The site on this fungal Hypervirulence associated protein TUDOR domain-containing protein posed a problem of mixed chemistry. A greasy methionine lay among histidines, hydroxyls, amides and charged groups, spread over a short helix, strands and loops. A binder had to cover the nonpolar surface without depriving the polar groups of hydrogen-bond partners.

Target sequence: MPLVIPGINNTSGGSSQDDWSHKLMGKTVTEGSSDVNSFAKKDLPETHRIVKPGDAMTMDHNPDRLNIHVDESGTVHNVNYG

Starting antibody Fv: VH: QVQLQESGPGLVAPSQSLSITCTVSGFSPTYYIDNWVRQPPGKGLEWLGMIFLNGYTSYNSALKSRLSISKDNSKSQVFLKMNSLHTDDTARYYCARGESVRADYWGQGTTLTVSS VL: DIVLTQSPASLSASVGETVTITCRASGNINNKLAWYQQKQGKSPQLLVYSASNLVDGVPSRFSGSGSGTQYSLKINSLQPEDFGSYYCQHENGLLRTFGGGTKLEIK

Folding the sequences together gives this model.
């Protein structure tokens, strides 16, 4: 079977974090439907956290939690698990 | 303060590849994006692409097939590679760092001339 | 891709005048627009982000405004150090685009 590699820039091939980066980076999280510039909140993993500027960083670690970091305009600029 | 310095080859022949290194020093914000921008002589600014803190990249749609941006966080370096150079790629190349949707800090730029 | 149309392409004005430069986007960019100043021979410098937020240290005679597809940079009481080129840039999503630029010459 041919392997089709999408244009995702990552160093180690596809991972769950890399897949979510492709879906979320540069978009806003919306209560509505997903489109080219937004991603519907209902389609996020059950275990997730939206991290806003100035939010206190917790020291807890949850390897199953998707952390979605947004800027002041609500635009996603980082995605990681923990 | 954040300081950026571009280093590149200066002169390259057509059809060859460009590699430019941006070295960043000084204090940086916790969150940042690194951008590459070029400016042909006497013309306006053209955005080439960016790399996010987590390594995700995005590129100018017209140039995407020829561009690659990468970084080495341990050396505070960001890299631009452009393949299949044309004389039209002659420009000053800048790296710029900033928070999210803005670029607060710019390097001085480095000139690339593509000529036989 | 979003196209930014900047006007005027060039402009001459006297010290003390007020000037306005406009930037029109081909689609809604949700106020994610920046303004840059580039003096001759120098790197660009950010003036305004998110349409209307003035960067610390930029003189208060600069202001940005607009929404949707229409944006403006206004310079009150023009000073000799304000001449140079001005560029808008959209910042929405994963793509960035600069406007064509406005060259401001002081008489």
């Amino acid at each position: 079977m041919p392997l089709v590699i999408p244009g995702i820039n990552n160093t180690s091939g596809g991972s769950s974090q890399d897949d979510w980066s492709h879906k979320l980076m540069g978009k806003t999280v919306t209560e509505g439907s997903s489109d080219v510039n937004s991603f519907a909140k209902k389609d996020l993993p059950e275990t997730h956290r939206i991290v806003k500027p100035g939010d206190a960083m917790t020291m807890d670690h949850n390897p199953d939690r998707l952390n979605i970091h947004v800027d002041e305009s609500g635009t996603v600029h980082n995605v990681n698990y923990g | 303060q954040v300081q950026l310095q571009e280093s590149g080859p200066g002169l390259v022949a057509p059809s060859q590849s460009l590699s430019i290194t941006c070295t960043v020093s000084g204090f940086s914000p916790t969150y940042y994006i690194d951008n590459w921008v070029r400016q042909p002589p006497g013309k306006g600014l053209e955005w080439l692409g960016m790399i996010f803190l987590n390594g995700y990249t995005s590129y100018n749609s017209a140039l995407k097939s020829r561009l690659s941006i990468s970084k080495d966080n341990s050396k505070s370096q960001v890299f631009l590679k452009m393949n299949s150079l044309h004389t039209d790629d002659t420009a000053r190349y800048y790296c710029a760092r900033g928070e999210s949707v803005r670029a607060d800090y710019w390097g001085q730029g480095t000139t690339l001339t593509v000529s036989s | 891709d979003i196209v930014l149309t900047q006007s005027p392409a060039s402009l001459s004005a006297s010290v003390g005048e007020t000037v306005t430069i406009t930037c029109r986007a081909s689609g809604n960019i949700n106020n994610k627009l920046a303004w840059y100043q580039q003096k001759q021979g120098k790197s660009p410098q950010l003036l305004v982000y998110s349409a209307s937020n003035l960067v610390d240290g930029v003189p208060s005679r600069f202001s940005g405004s607009g929404s949707g597809t229409q944006y403006s940079l206004k310079i009150n009481s023009l000073q000799p150090e304000d001449f140079g080129s001005y560029y808008c840039q959209h910042e929405n999503g994963l793509l960035r685009t600069f406007g064509g630029g406005t060259k401001l010459e002081i008489k």

All structures and outcomes described here were computed, so they are plausible predictions that no experiment has verified. HC and LC mark the binder's heavy and light chains, and target residues carry no prefix. Numbering is sequential along each chain.

In the starting design, the first template, HC F52, HC Y56 and LC L94 gathered around target M25, while HC Y31 and HC F52 rested against H77. HC Y56 also lay against helix residues S21 and H22, hydrogen-bonding to the latter. Other hydrogen bonds joined HC N54 to N78, HC S100 to D71 and LC K32 to S73.

## Trial 1: HC 31 and 57, LC 94

After HC Y31L, HC T57I and LC L94P, the modelled interface was about as stable as before. The leucine still touched H77, and HC 57 made no lasting contact either way. The proline traded packing on M25 for glancing contacts in that area. As the binder shifted, HC Y56 lost its hydrogen bond to H22 and LC K32 gained one to T28, perhaps in compensation. The template stayed unchanged.

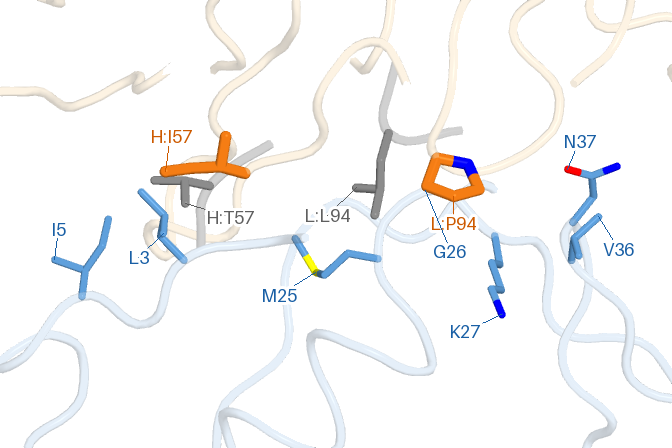
LC L94P and HC T57I with target I5, M25, G26 and N37, showing old side chains in gray, new ones in orange and target residues in blue. In every panel, a dashed line is a polar contact in that particular model; the text follows the consensus of the predictions, so the two can differ.

## Trial 2: HC 31

Once HC Y31L was made alone, the binder was predicted to grip more loosely than the template. This CDR-H1 tyrosine had rested on H77, and the variant could not be placed reliably. The other changes in trial 1 may have offset the loss of the ring.

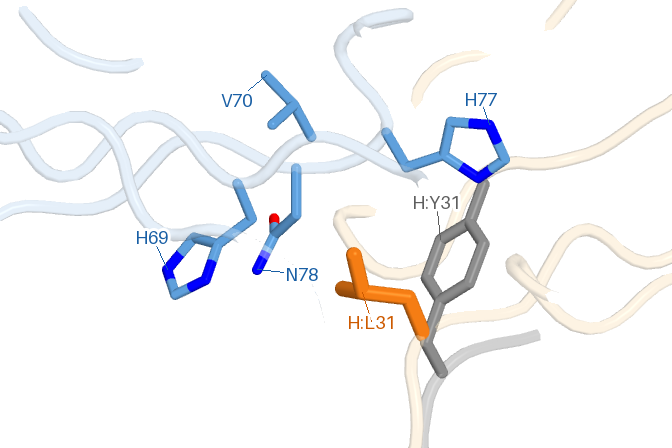
HC Y31L with target H69, H77 and N78.

## Trial 3: HC 31 and 56, LC 92

With HC Y31F, HC Y56N and LC N92L, predicted binding fell sharply. The tyrosines had covered H77, M25 and the helix, whereas LC N92 had only grazed N37. No trustworthy arrangement emerged, and the loss could not be assigned to any one change.

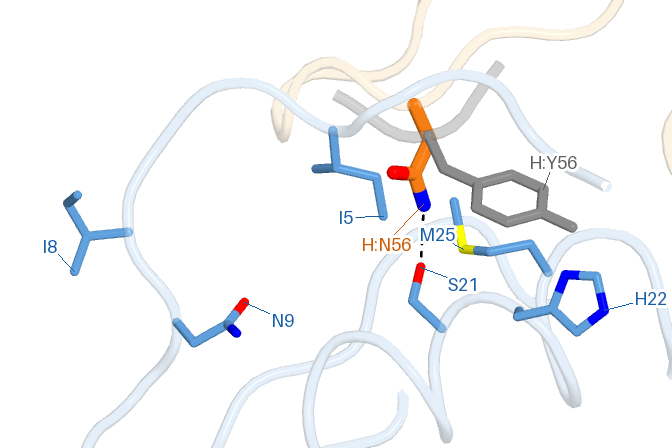
HC Y56N with target S21, H22 and M25.

## Trial 4: HC 56

Carrying HC Y56E, the binder held the target less firmly in the model. Its placement was uncertain, but a flexible carboxylate side chain was probably a poor substitute for the CDR-H2 ring that had covered S21, H22 and the nonpolar M25.

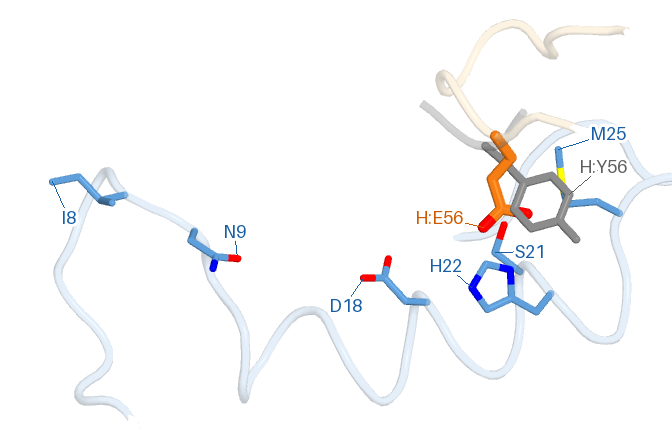
HC Y56E with target D18, S21, H22 and M25.

## Trial 5: HC 57

HC T57H made the binder a tighter predicted partner and entered the template. Neither threonine nor histidine touched the target consistently from this CDR-H2 position, so the contacts did not explain the gain.

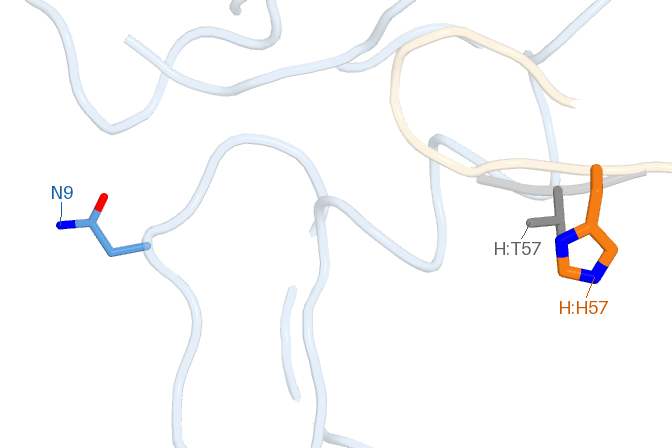
HC T57H with target N9.

## Trial 6: HC 56

The computed interface after HC Y56Q was far less stable. Glutamine kept contact with M25 and hydrogen-bonded to S21, but gave up H22. HC N54 switched its hydrogen bond from N78 to S21, while HC S100 gained packing on D71 and HC V101 on T75. These additions apparently could not replace a broad aromatic face.

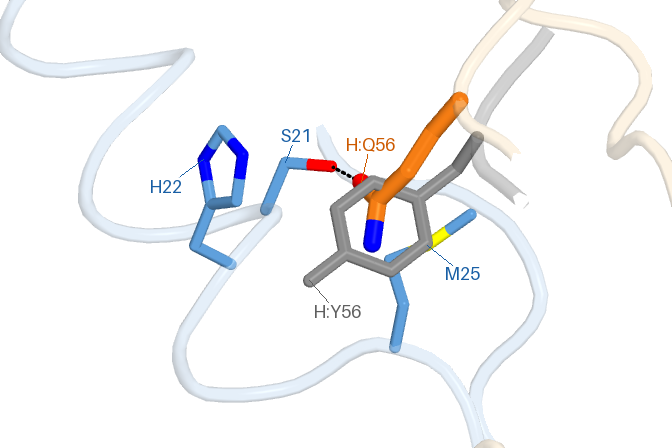
HC Y56Q with target S21, H22 and M25.

## Trial 7: HC 100

Once HC S100R was made, the expected grip was looser than the template's. The CDR-H3 serine had hydrogen-bonded to D71. Arginine instead lay against E72 and formed a salt bridge with it, and the binder moved. Even beside acidic residues, a short hydroxyl seemed to fit better than a long cation.

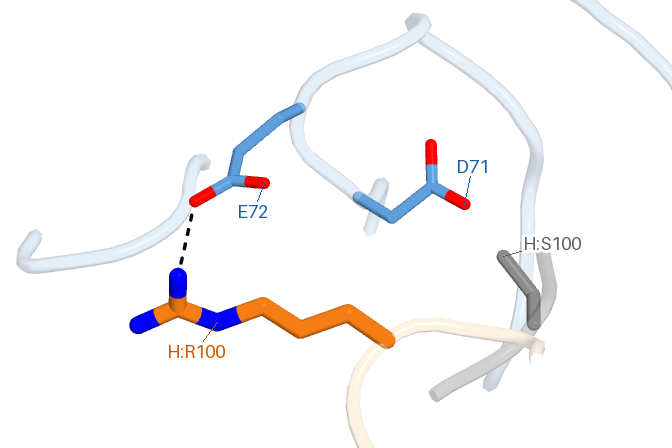
HC S100R with target D71 and E72, the old binder superposed on the new pose.

## Trial 8: HC 52

Predicted binding dropped steeply with HC F52V. The CDR-H2 phenylalanine had spanned M25 and H77, and the variant had no dependable binding geometry. Valine, though hydrophobic, was probably too short to bridge them.

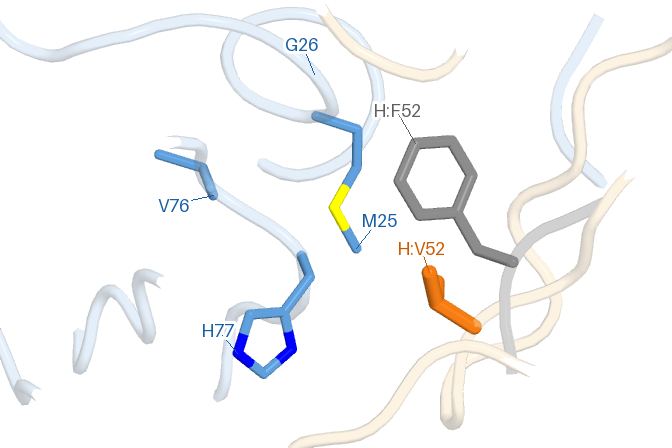
HC F52V with target M25, G26 and H77.

## Trial 9: LC 93

With LC G93T, the modelled binder held on less firmly. The CDR-L3 glycine had made a backbone-to-backbone hydrogen bond with G26, which threonine merely leaned against. LC L94 also left M25, although LC N30 gained a hydrogen bond to D35 and LC K32 met N37. A branched side chain may have disfavored the loop shape that glycine allowed.

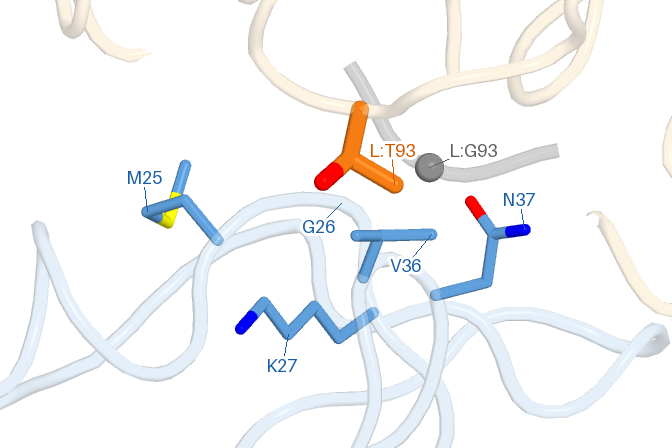
LC G93T with target M25, G26 and N37.

## Trial 10: HC 56

HC Y56V was predicted to give the target a looser partner. Valine still touched S21 and M25 but lost both packing and hydrogen bonding to H22, suggesting that a small hydrophobe covered too little of this surface.

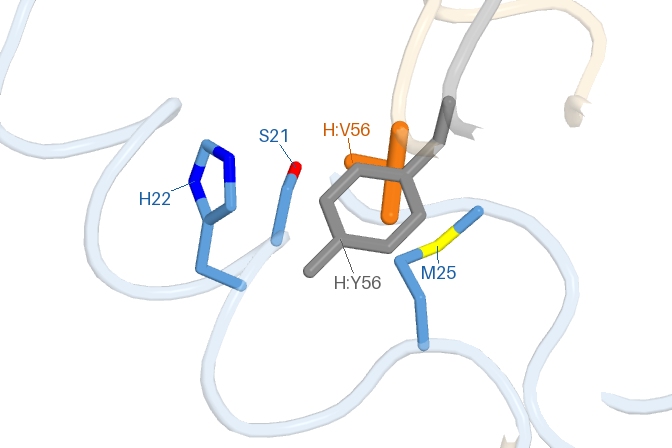
HC Y56V with target S21, H22 and M25.

## Trial 11: HC 31

After HC Y31N, the predicted interface was less stable. Asparagine retained H77, packed against H69 and hydrogen-bonded to H69 and N78. In the shifted complex, HC N54 also bonded to S21 and the V79 backbone. The contacts alone did not explain the loss, though new hydrogen bonds often do little more than replace those made with water.

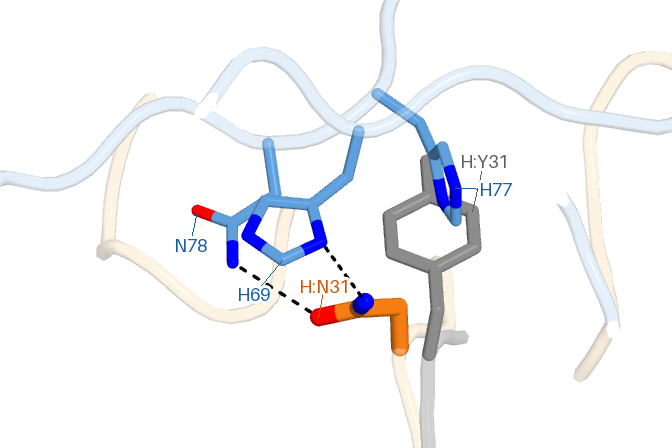
HC Y31N with target H69, H77 and N78, the old binder superposed on the new pose.

## Trial 12: HC 54 and 100, LC 93

Once HC N54H, HC S100L and LC G93S were made, the computed grip was far looser. The original residues had hydrogen-bonded to N78, D71 and G26, respectively. Disturbing these scattered anchors together was a plausible cause, but the new complex was too uncertain to interpret.

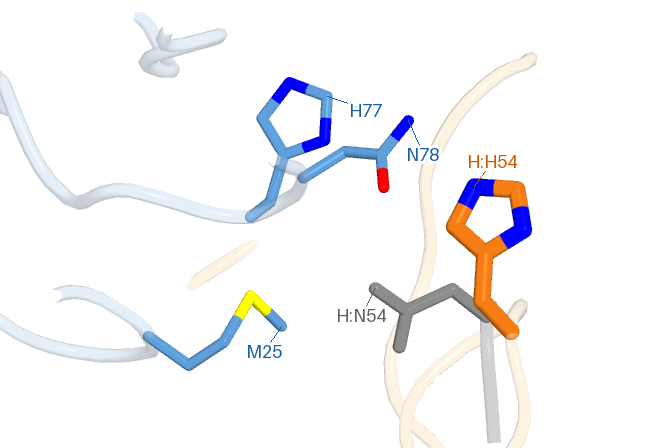
HC N54H with target M25, H77 and N78, the variant superposed on the earlier pose.

## Trial 13: HC 56, LC 92 and 94

With HC Y56F, LC N92L and LC L94R, predicted binding went up, and all three entered the template. Phenylalanine kept a ring on M25 while releasing S21 and H22, and leucine packed against N37 as asparagine had. Arginine exchanged packing on M25 for hydrogen bonds to the backbone of H22 and M25, despite the nearby positive charge of K27. Carbonyls exposed near a helix end are natural partners for a guanidinium group.

The binder also shifted, bringing HC N54 onto M25 and HC R102 into a salt bridge with E72. No single change could be credited.

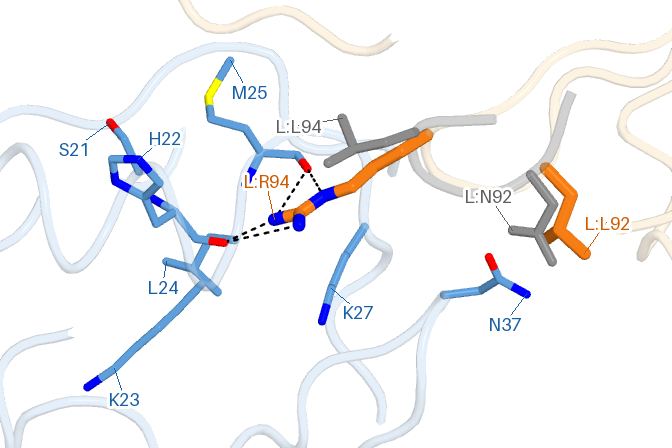
LC L94R and LC N92L with target H22, M25, K27 and N37.

## Trial 14: HC 56, LC 49 and 92

The modelled interface after HC F56L, LC Y49V and LC L92F was much less stable. HC 56 still met M25 and LC 92 still met N37, while framework position LC 49 lost a faint contact with E72. The binder moved, separating HC N54 from M25 and breaking the hydrogen bond from LC K32 to T75. Losing the ring at HC 56 may have contributed, as earlier single changes suggested.

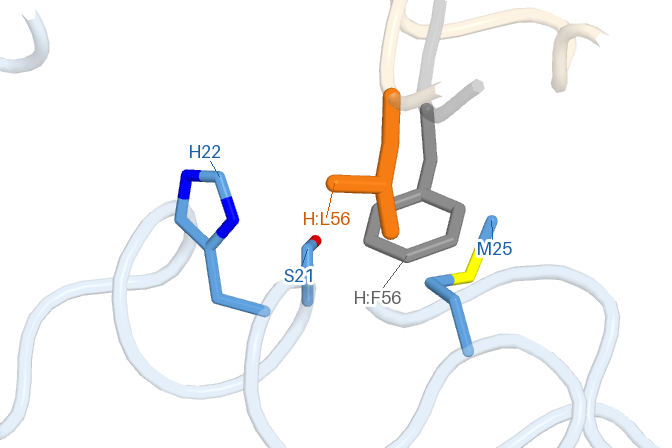
HC F56L with target S21, H22 and M25.

## Trial 15: HC 31 and 56, LC 93

Carrying HC Y31E, HC F56V and LC G93P, the binder was expected to hold far less firmly. No reliable complex emerged. The changes removed rings from D71, H77 and M25, may have brought an acid near D71, and probably stiffened the loop where glycine had brushed G26 and N37.

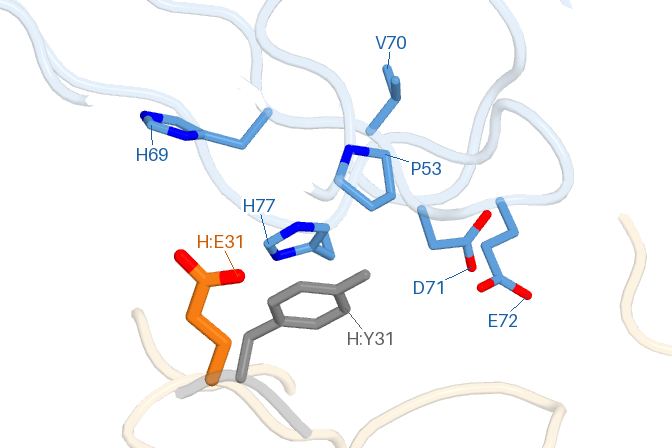
HC Y31E with target D71, E72 and H77, the variant superposed on the earlier pose.

## Trial 16: HC 57, LC 32 and 94

HC H57T, LC K32Y and LC R94L made a much looser predicted partner, with no well-defined placement. They undid the favorable histidine, replaced the CDR-L1 lysine that had bonded to S73 and T75, and removed the arginine that had engaged the H22 and M25 backbone. Their separate costs were unresolved.

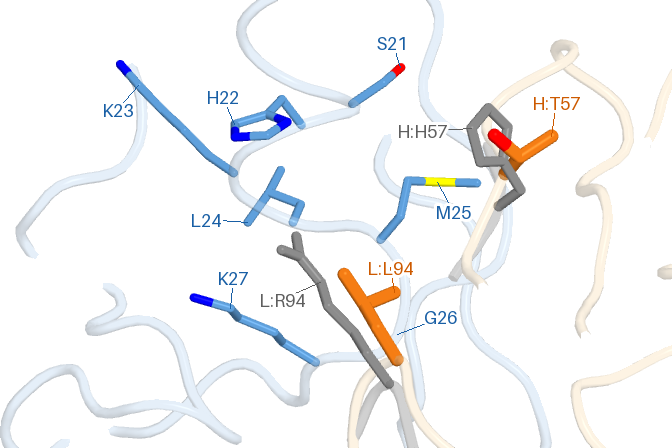
LC R94L and HC H57T with target H22, M25 and K27.

## Trial 17: LC 91

Once LC E91S was made, the binder was predicted to grip more tightly, and it became the template. Neither residue at this CDR-L3 position made steady contact with the target, so the effect was probably indirect. HC Y31 gained a hydrogen bond to D71, and HC S100 bonded to D71 and S73. The salt bridge from HC R102 to E72 was lost, as was a hydrogen bond from LC K32 to S73. Removing the glutamate may have let neighboring loops settle differently.

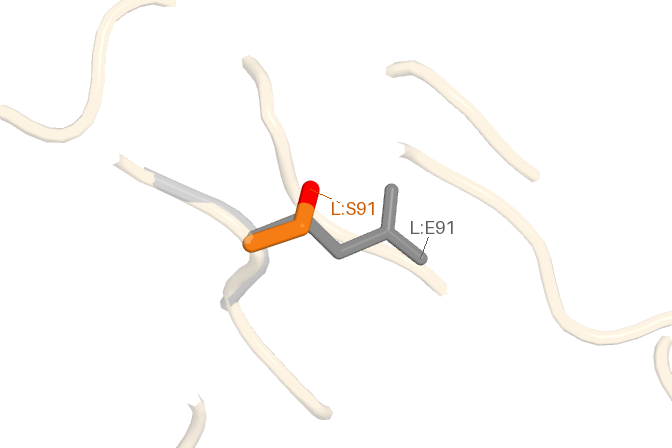
LC E91S, the old binder superposed on the new pose, with no target residue near enough to draw.

## What the target favored

The best design combined HC Y56F and T57H with LC E91S, N92L and L94R. Its interface was confidently modelled, and its predicted binding was far better than at the start.

Final sequence: VH: QVQLQESGPGLVAPSQSLSITCTVSGFSPTYYIDNWVRQPPGKGLEWLGMIFLNGFHSYNSALKSRLSISKDNSKSQVFLKMNSLHTDDTARYYCARGESVRADYWGQGTTLTVSS VL: DIVLTQSPASLSASVGETVTITCRASGNINNKLAWYQQKQGKSPQLLVYSASNLVDGVPSRFSGSGSGTQYSLKINSLQPEDFGSYYCQHSLGRLRTFGGGTKLEIK

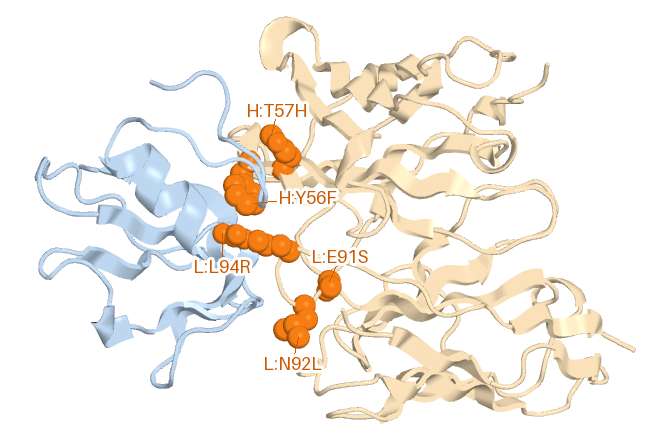
The whole final complex, with the target pale blue, the binder pale orange and side chains that differ from the start as orange spheres.

The predictions favored aromatic cover for M25 and H77: phenylalanine at HC 52 spanning both, a ring at HC 56 on M25, and tyrosine at HC 31 against H77 while bonding to D71. The best design did without the hydroxyl at HC 56.

Around that center they favored well-placed hydrogen bonds, from a small serine at HC 100 to D71, S73 and T75, from lysine at LC 32 to T75 and the S73 backbone, and from arginine at LC 94 to the H22 and M25 backbone. That lysine and arginine, like the LC 92 leucine on N37, were never tested alone. Single changes did support glycine at LC 93, serine at LC 91 and histidine at HC 57, which touched P6 in the final complex.

The predictions argued against replacing the rings with smaller aliphatic or polar side chains, putting a long cation at HC 100, or adding a branched residue at LC 93. Extra hydrogen bonds or a new salt bridge did not make up for such changes.